Client: The target is a DUF4926 domain-containing protein from Pseudarthrobacter.

Target sequence: MSKPKPLAVFRDSEEHPMNEVLADFIGSVVTVTRKDGRRHWGLLRPEVLDDYEVVMPDTGAPLATFDRQEIVELAVWSEA

Starting minibinder: PTREELIEEIERLAEEAQGILAEIERVDPGERGHVEHNRDMVADLLEMAYDAAEDDLEYLEEVIPNVQYLVRKNRRRLEEVRAQ

Folding the sequences together gives this model.
């Protein structure tokens, strides 16, 4: 079985700072990976201050909230 | 529910999603891109479940609604494809 193939994958780097990547993909269906390896899937939305969340794409129900500093990778499944 | 029970539910939901996706592709082969993309999302969710820490049942319960969403989305897509 091949590995899942999202539309794009961004790792936190000088070339792709995660704060810019997260902002660029608000409204996309994503998988975010935290520093501890935990992953969250859903539609990316901004929260207050520097927090983000993923929500159910059809209902908007919150699934997970995280700080941009916690995220080391973002995989994009849909365009914003 | 135990870890094994939650994993089995996630696997059951994933199988349901894959069955719906296979039917979408059978009815309309032009949907292959959509089908393969959604298969990859289901696979990602399964991988998240398999990677869950042994004592982190709450995380497994977080995955379930995501797979349920993909089932609902693609059941609706199948209805649309059949109505063309």
């Amino acid at each position: 079985m091949s590995k899942p193939k999202p539309l794009a994958v961004f790792r936190d780097s000088e070339e792709h700072p995660m704060n810019e990547v997260l902002a660029d993909f608000i409204g996309s269906v994503v998988t975010v990976t935290r520093k501890d390896g935990r992953r969250h899937w859903g539609l990316l939305r901004p929260e207050v201050l520097d927090d983000y969340e993923v929500v159910m794409p059809d209902t908007g129900a919150p699934l997970a909230t995280f700080d941009r500093q916690e995220i080391v990778e973002l995989a994009v499944w849909s365009e914003a | 529910p135990t870890r094994e029970e939650l994993i089995e539910e996630i696997e059951r939901l994933a199988e349901e999603a894959q069955g719906i996706l296979a039917e979408i592709e059978r009815v309309d082969p032009g949907e292959r891109g959509h089908v393969e993309h959604n298969r990859d999302m289901v696979a990602d969710l399964l991988e998240m479940a398999y990677d869950a820490a042994e004592d982190d049942l709450e995380y497994l319960e977080e995955v379930i609604p995501n797979v349920q969403y993909l089932v609902r989305k693609n059941r609706r897509r199948l209805e649309e494809v059949r109505a063309q």

Consultant: Every structure and every effect on binding described here comes from computation rather than experiment.

Client: For the first step, is Ala43Pro likely to make the binder stickier toward the target?

Consultant: No, it is predicted to be less sticky, so Ala43 stays. Either residue rests against the target's Pro4, but proline lacks the backbone NH that a helix needs and may distort the binder's second helix. Elsewhere, the binder's Asn66 loses its hydrogen bond to the backbone of target Trp41.

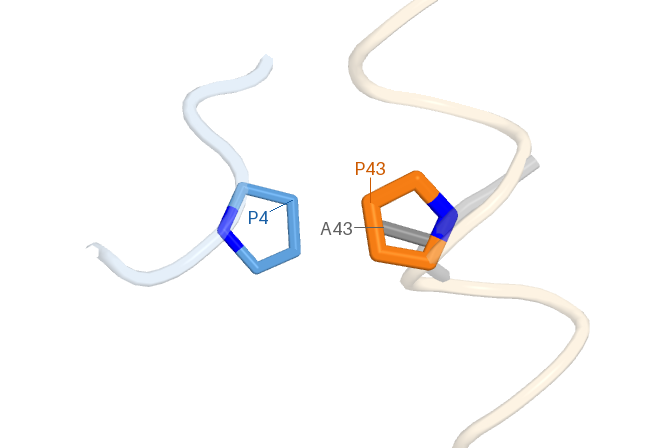
Ala43Pro beside target Pro4, with the old side chain in gray, the new one in orange and the target in blue. Dashes in these pictures mark polar contacts in a single prediction; only those that persist from model to model count as bonds in the text.

Client: Is Tyr69Glu something I'd regret ordering, binding-wise?

Consultant: Probably; predicted binding gets far worse. Tyr69, on the binder's third helix, lies against the target's Trp41, Met56, Pro57 and Asp58. The variant cannot be placed reliably on the target, so its contacts are unknown. Plausibly it suffers from losing a broad ring on a mostly nonpolar patch.

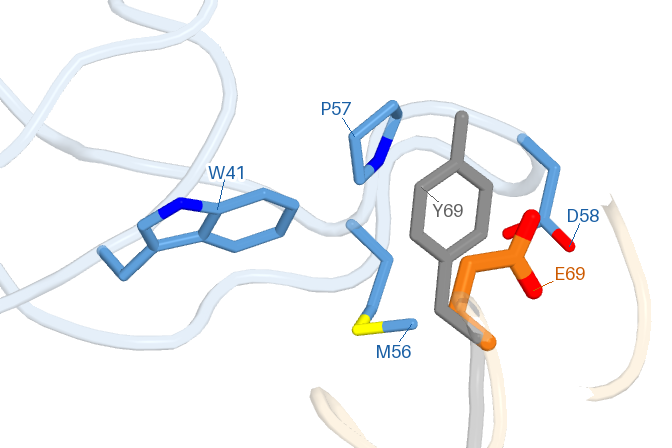
Tyr69Glu laid onto the earlier design's pose, with target Trp41, Met56, Pro57 and Asp58.

Client: Does Met48Glu improve complementarity at the interface?

Consultant: No, modelled binding worsens. Met48, on the second helix, spans the target's Arg39, His40 and Trp41, while glutamate touches only Arg39. The binder also loses Asp44's hydrogen bond to target Thr31 and Asp51's salt bridge to target Arg39. Another acid here may unsettle those already nearby.

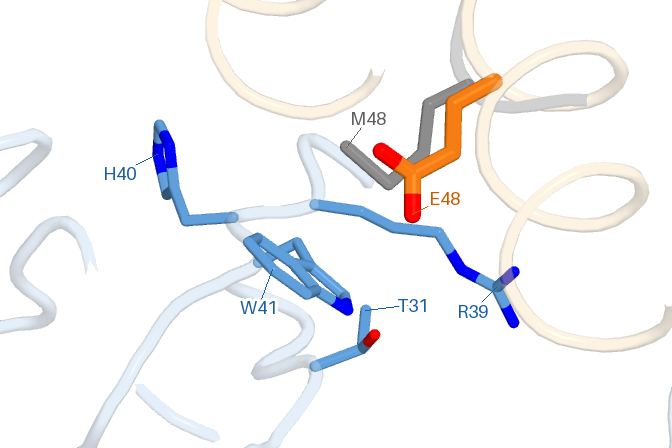
Met48Glu with target Thr31, Arg39, His40 and Trp41.

Client: Explain what Ala43Tyr does to binding.

Consultant: It leaves predicted binding about unchanged, and alanine stays. Alanine already sits against the target's Pro4, and the much larger ring only grazes that residue and Ser2. There seems to be room for bulk here, but little for it to grip.

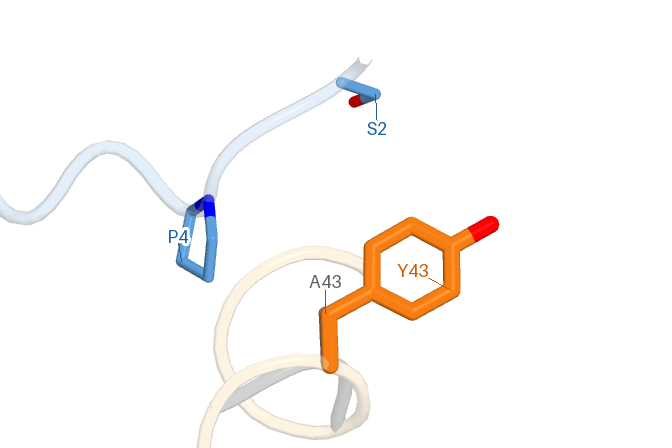
Ala43Tyr with target Ser2 and Pro4.

Client: How does Glu47Asp + Asn66Gln stack up against the best design so far?

Consultant: Roughly level in predicted binding, so neither replacement is kept. Binder position 47 hydrogen-bonds to target Arg39 through its backbone, which either acid can do. On the third helix, Gln66 still touches target Trp41 and reaches Leu63, but gives up the bond to Trp41's backbone. The binder's Glu62 also loses its hydrogen bond to target His40, and its Leu70 loses contact with Trp41. The two replacements' effects can't be separated.

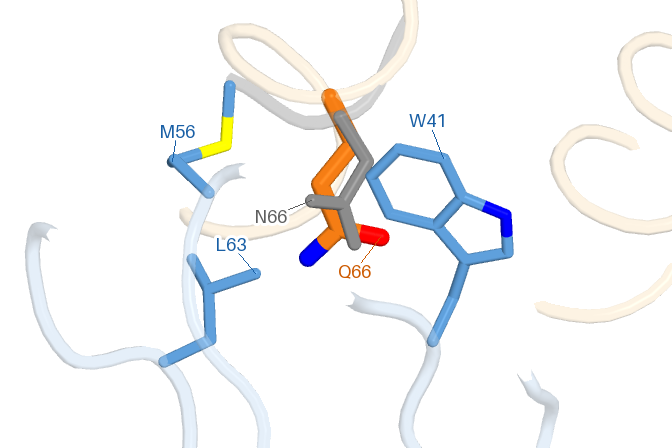
Asn66Gln with target Trp41, Met56 and Leu63.

Client: Is the Leu70Val variant a weaker or stronger partner for the target?

Consultant: Weaker, the prediction suggests. Leucine reaches from the third helix to target Trp41, whereas the shorter valine makes no lasting contact, and the hydrogen bonds from binder Glu62 and Asn66 disappear. Reach may matter, though the previous step loses the same contacts without a penalty, so they aren't a full explanation.

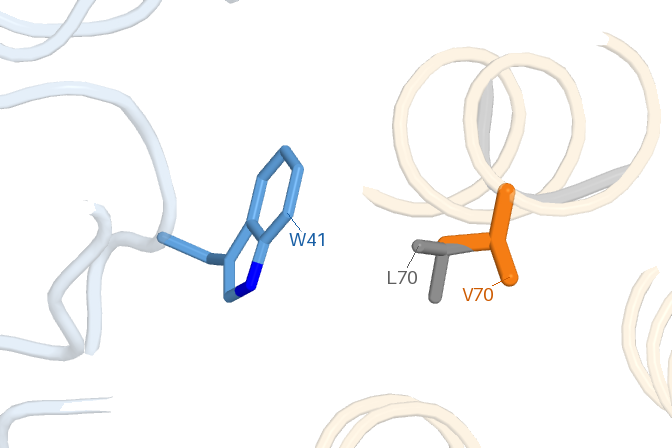
Leu70Val with target Trp41.

Client: Is Glu62Leu likely to make the binder stickier?

Consultant: No, binding is expected to stay much the same, so Glu62 remains. Leucine can't hydrogen-bond to the target's His40 and only brushes its Leu63, while binder Tyr59 gains contact with His40. That hydrogen bond appears dispensable.

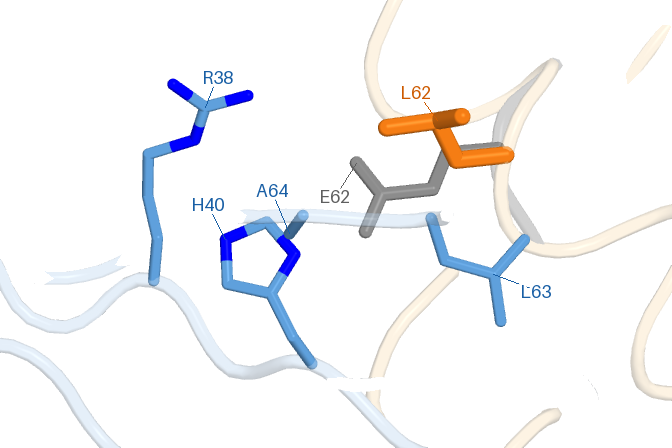
Glu62Leu with target Arg38, His40, Leu63 and Ala64.

Client: Would I regret ordering Asp44Glu?

Consultant: No, it improves predicted binding and becomes the best design so far. This second-helix acid keeps its hydrogen bond to the target's Thr31, its salt bridge with Arg39 and its contact with Trp77, and now also touches Pro4. The extra methylene probably adds packing while preserving the polar partnerships.

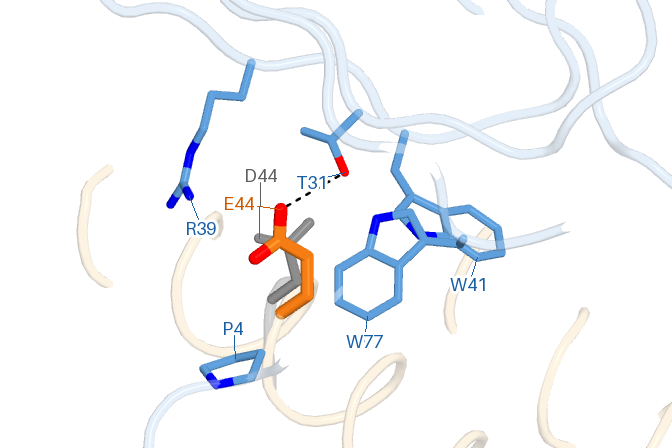
Asp44Glu with target Pro4, Thr31, Arg39, Trp41 and Trp77.

Client: Does His37Met give a better fit to the target?

Consultant: No, computed binding is essentially unchanged, and His37 stays. From the second helix, both side chains lie against the target's Leu7 and Trp77, but only histidine hydrogen-bonds to Trp77's backbone. Packing may count for more here than that bond.

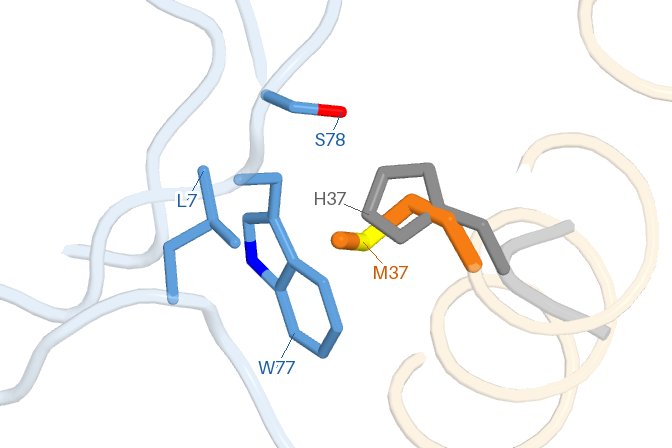
His37Met with target Leu7, Trp77 and Ser78.

Client: What does Arg39Met + Asp40Ser, on the binder's second helix, do to binding?

Consultant: It enhances predicted binding, and both replacements join Glu44 in the best design so far. The binder's own Arg39 has no stable target contact, and methionine just skims target Met1. At position 40, aspartate leans on the target's Pro4 and Trp77, whereas serine hydrogen-bonds to the backbone of Lys5. A small hydroxyl may suit that loop, but neither replacement appears alone, so the credit belongs to the pair.

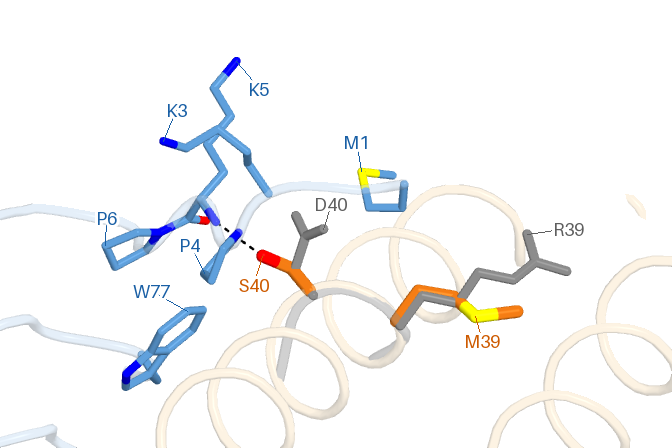
Arg39Met + Asp40Ser with target Met1, Lys3, Pro4, Lys5, Pro6 and Trp77.

Client: How does Tyr59Phe + Tyr69Lys compare with the best design so far?

Consultant: Far behind it in predicted binding, with no trustworthy bound arrangement. Phenylalanine lacks the hydroxyl that lets binder Tyr59 bond to the backbone of target Arg39, and lysine removes the ring covering the target's Trp41, Met56 and Pro57. The Tyr69Glu result makes me suspect position 69, but this step can't assign the blame.

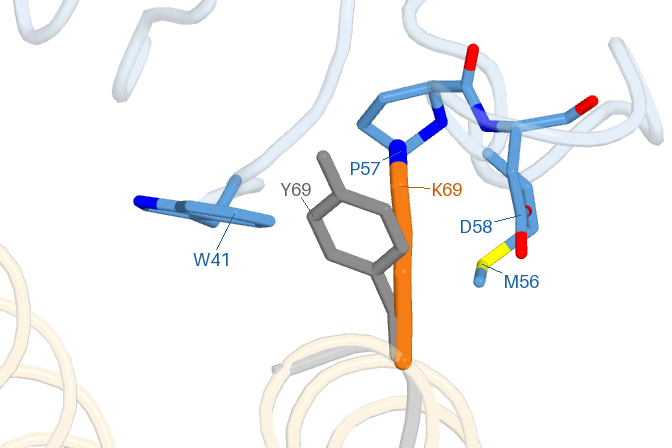
Tyr69Lys laid onto the earlier design's pose, with target Trp41, Met56, Pro57 and Asp58.

Client: Is the Glu47Lys variant a weaker or stronger partner?

Consultant: Weaker, as modelled. In the best design so far, Glu47 on the second helix touches the target's Pro4 and forms a salt bridge with its Arg39. Lysine puts a positive charge beside that arginine, so repulsion is the likely cause.

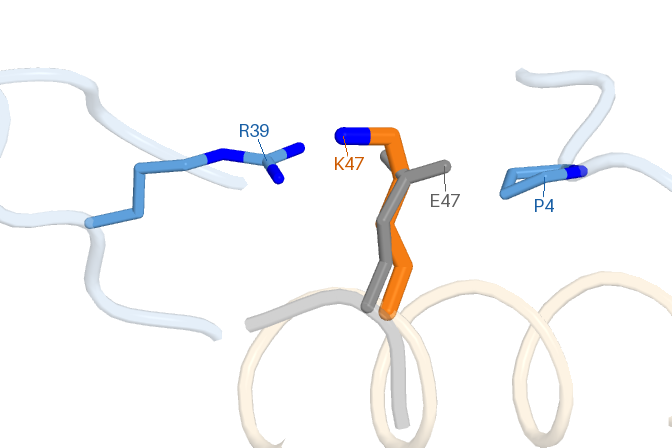
Glu47Lys with target Pro4 and Arg39.

Client: Should Leu70Phe make the binder stickier?

Consultant: No, predicted binding hardly moves, so Leu70 stays. Leucine now only grazes target Trp41, and phenylalanine meets it more fully. That gain may be offset elsewhere, since binder Glu47 loses its salt bridge to target Arg39, Glu62 its hydrogen bond to target His40, and Pro65 its contact with target Met56.

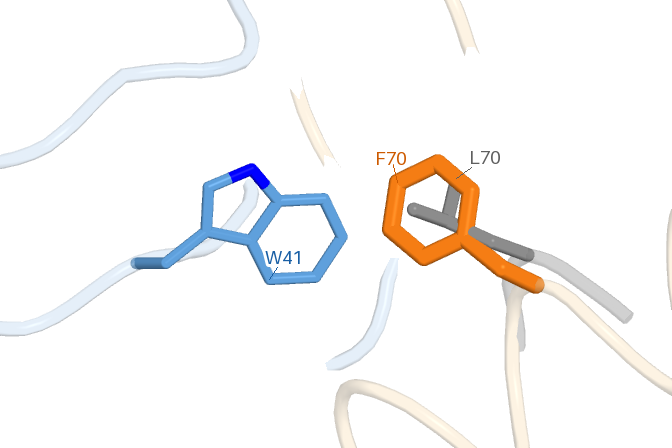
Leu70Phe with target Trp41.

Client: Is Tyr59Gln an order I'd regret?

Consultant: No, it improves computed binding and is carried into the best design so far. Glutamine, on the third helix, keeps the hydrogen bond to the backbone of target Arg39 without the ring's packing against that residue and Arg38. Binder Glu58 gains a salt bridge with target Arg38, and Glu62 settles against target Leu63. The slimmer side chain may give these neighbors room to engage.

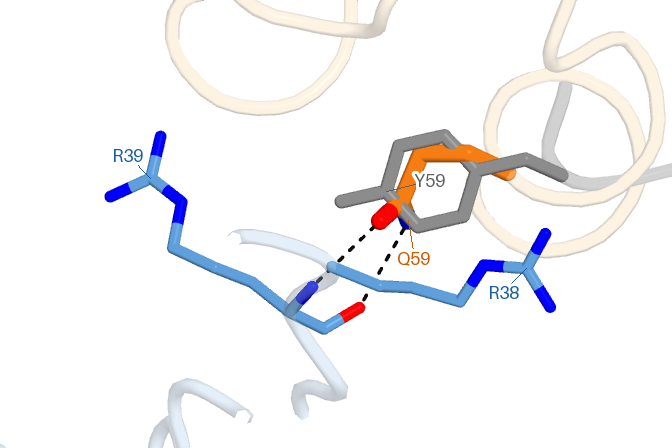
Tyr59Gln with target Arg38 and Arg39.

Client: Does Glu44Tyr improve complementarity with the target?

Consultant: No, predicted binding worsens, and Glu44 stays. Tyrosine touches the target's Pro4, Thr31, Arg39, Trp41 and Trp77 and hydrogen-bonds to Arg39, but it forfeits glutamate's salt bridge and its bond to Thr31. Broader packing apparently doesn't make up for a well-placed carboxylate.

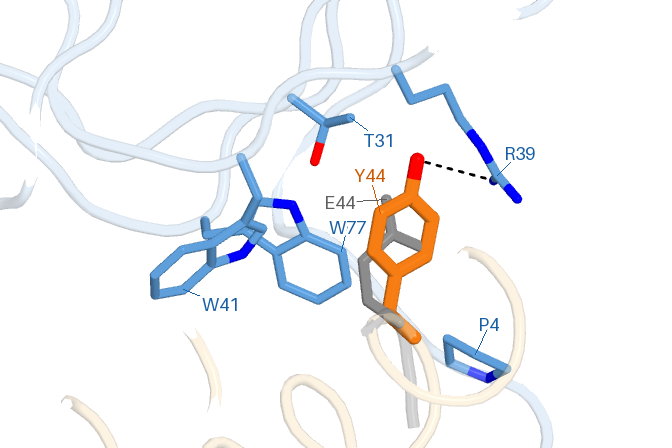
Glu44Tyr with target Pro4, Thr31, Arg39, Trp41 and Trp77.

Client: Explain what Met48Ile does to binding.

Consultant: It leaves modelled binding about the same, so Met48 remains. Isoleucine touches the target's Arg39 but not His40 or Trp41, and binder Glu44 loses its salt bridge. The contacts don't explain why this costs so little. Since glutamate at 48 has similarly narrow contact and fares worse, nonpolar character may matter more than reach.

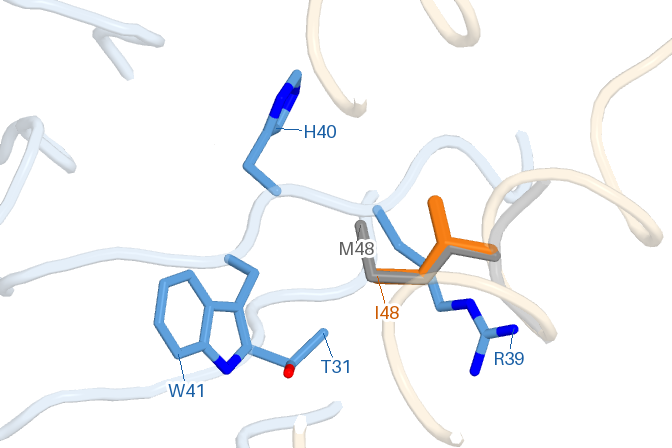
Met48Ile with target Thr31, Arg39, His40 and Trp41.

Client: How does Met39Leu stack up against the best design so far?

Consultant: Roughly level in predicted binding, and it isn't kept. Binder Met39 now just brushes target Ser2, and leucine has no persistent contact, which suggests a peripheral position.

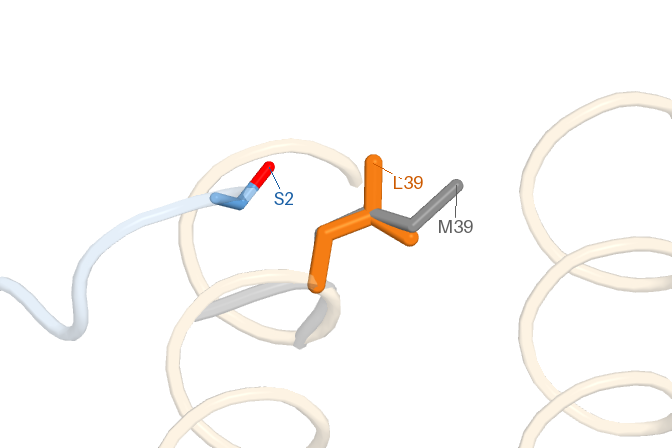
Met39Leu with target Ser2.

Client: Which design comes out best overall?

Consultant: The one carrying Arg39Met + Asp40Ser + Asp44Glu + Tyr59Gln. It is predicted to bind far better than the starting design, with a confidently modelled interface.

Final sequence: PTREELIEEIERLAEEAQGILAEIERVDPGERGHVEHNMSMVAELLEMAYDAAEDDLEQLEEVIPNVQYLVRKNRRRLEEVRAQ

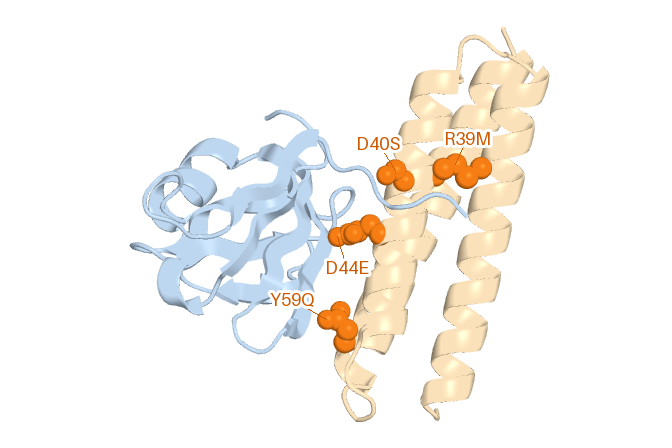
The final complex, with the target in pale blue, the binder in pale orange and the side chains that differ from the start as orange spheres.

Client: So what does this target want from a binder?

Consultant: The predictions favor two helices that cover the target's Trp41 and Trp77 with largely nonpolar side chains. Binder Tyr69 looks especially important, alongside methionine or isoleucine at 48 and leucine or phenylalanine at 70. Binder Met41 and Leu45 also line this patch, though no step tests them.

Around that core, they favor acids facing the target's Arg38 and Arg39, notably glutamate at binder position 44, which also reaches target Thr31 and Pro4. Neutral polar side chains supply bonds to the target's backbone: glutamine at 59, and serine at 40, whose benefit is seen only together with Met39. Binder positions 37, 39 and 62 look more tolerant.

They disfavor a charged residue in place of Tyr69, lysine at 47, glutamate at 48, tyrosine at 44, the shorter valine at 70 and proline within the helix at 43.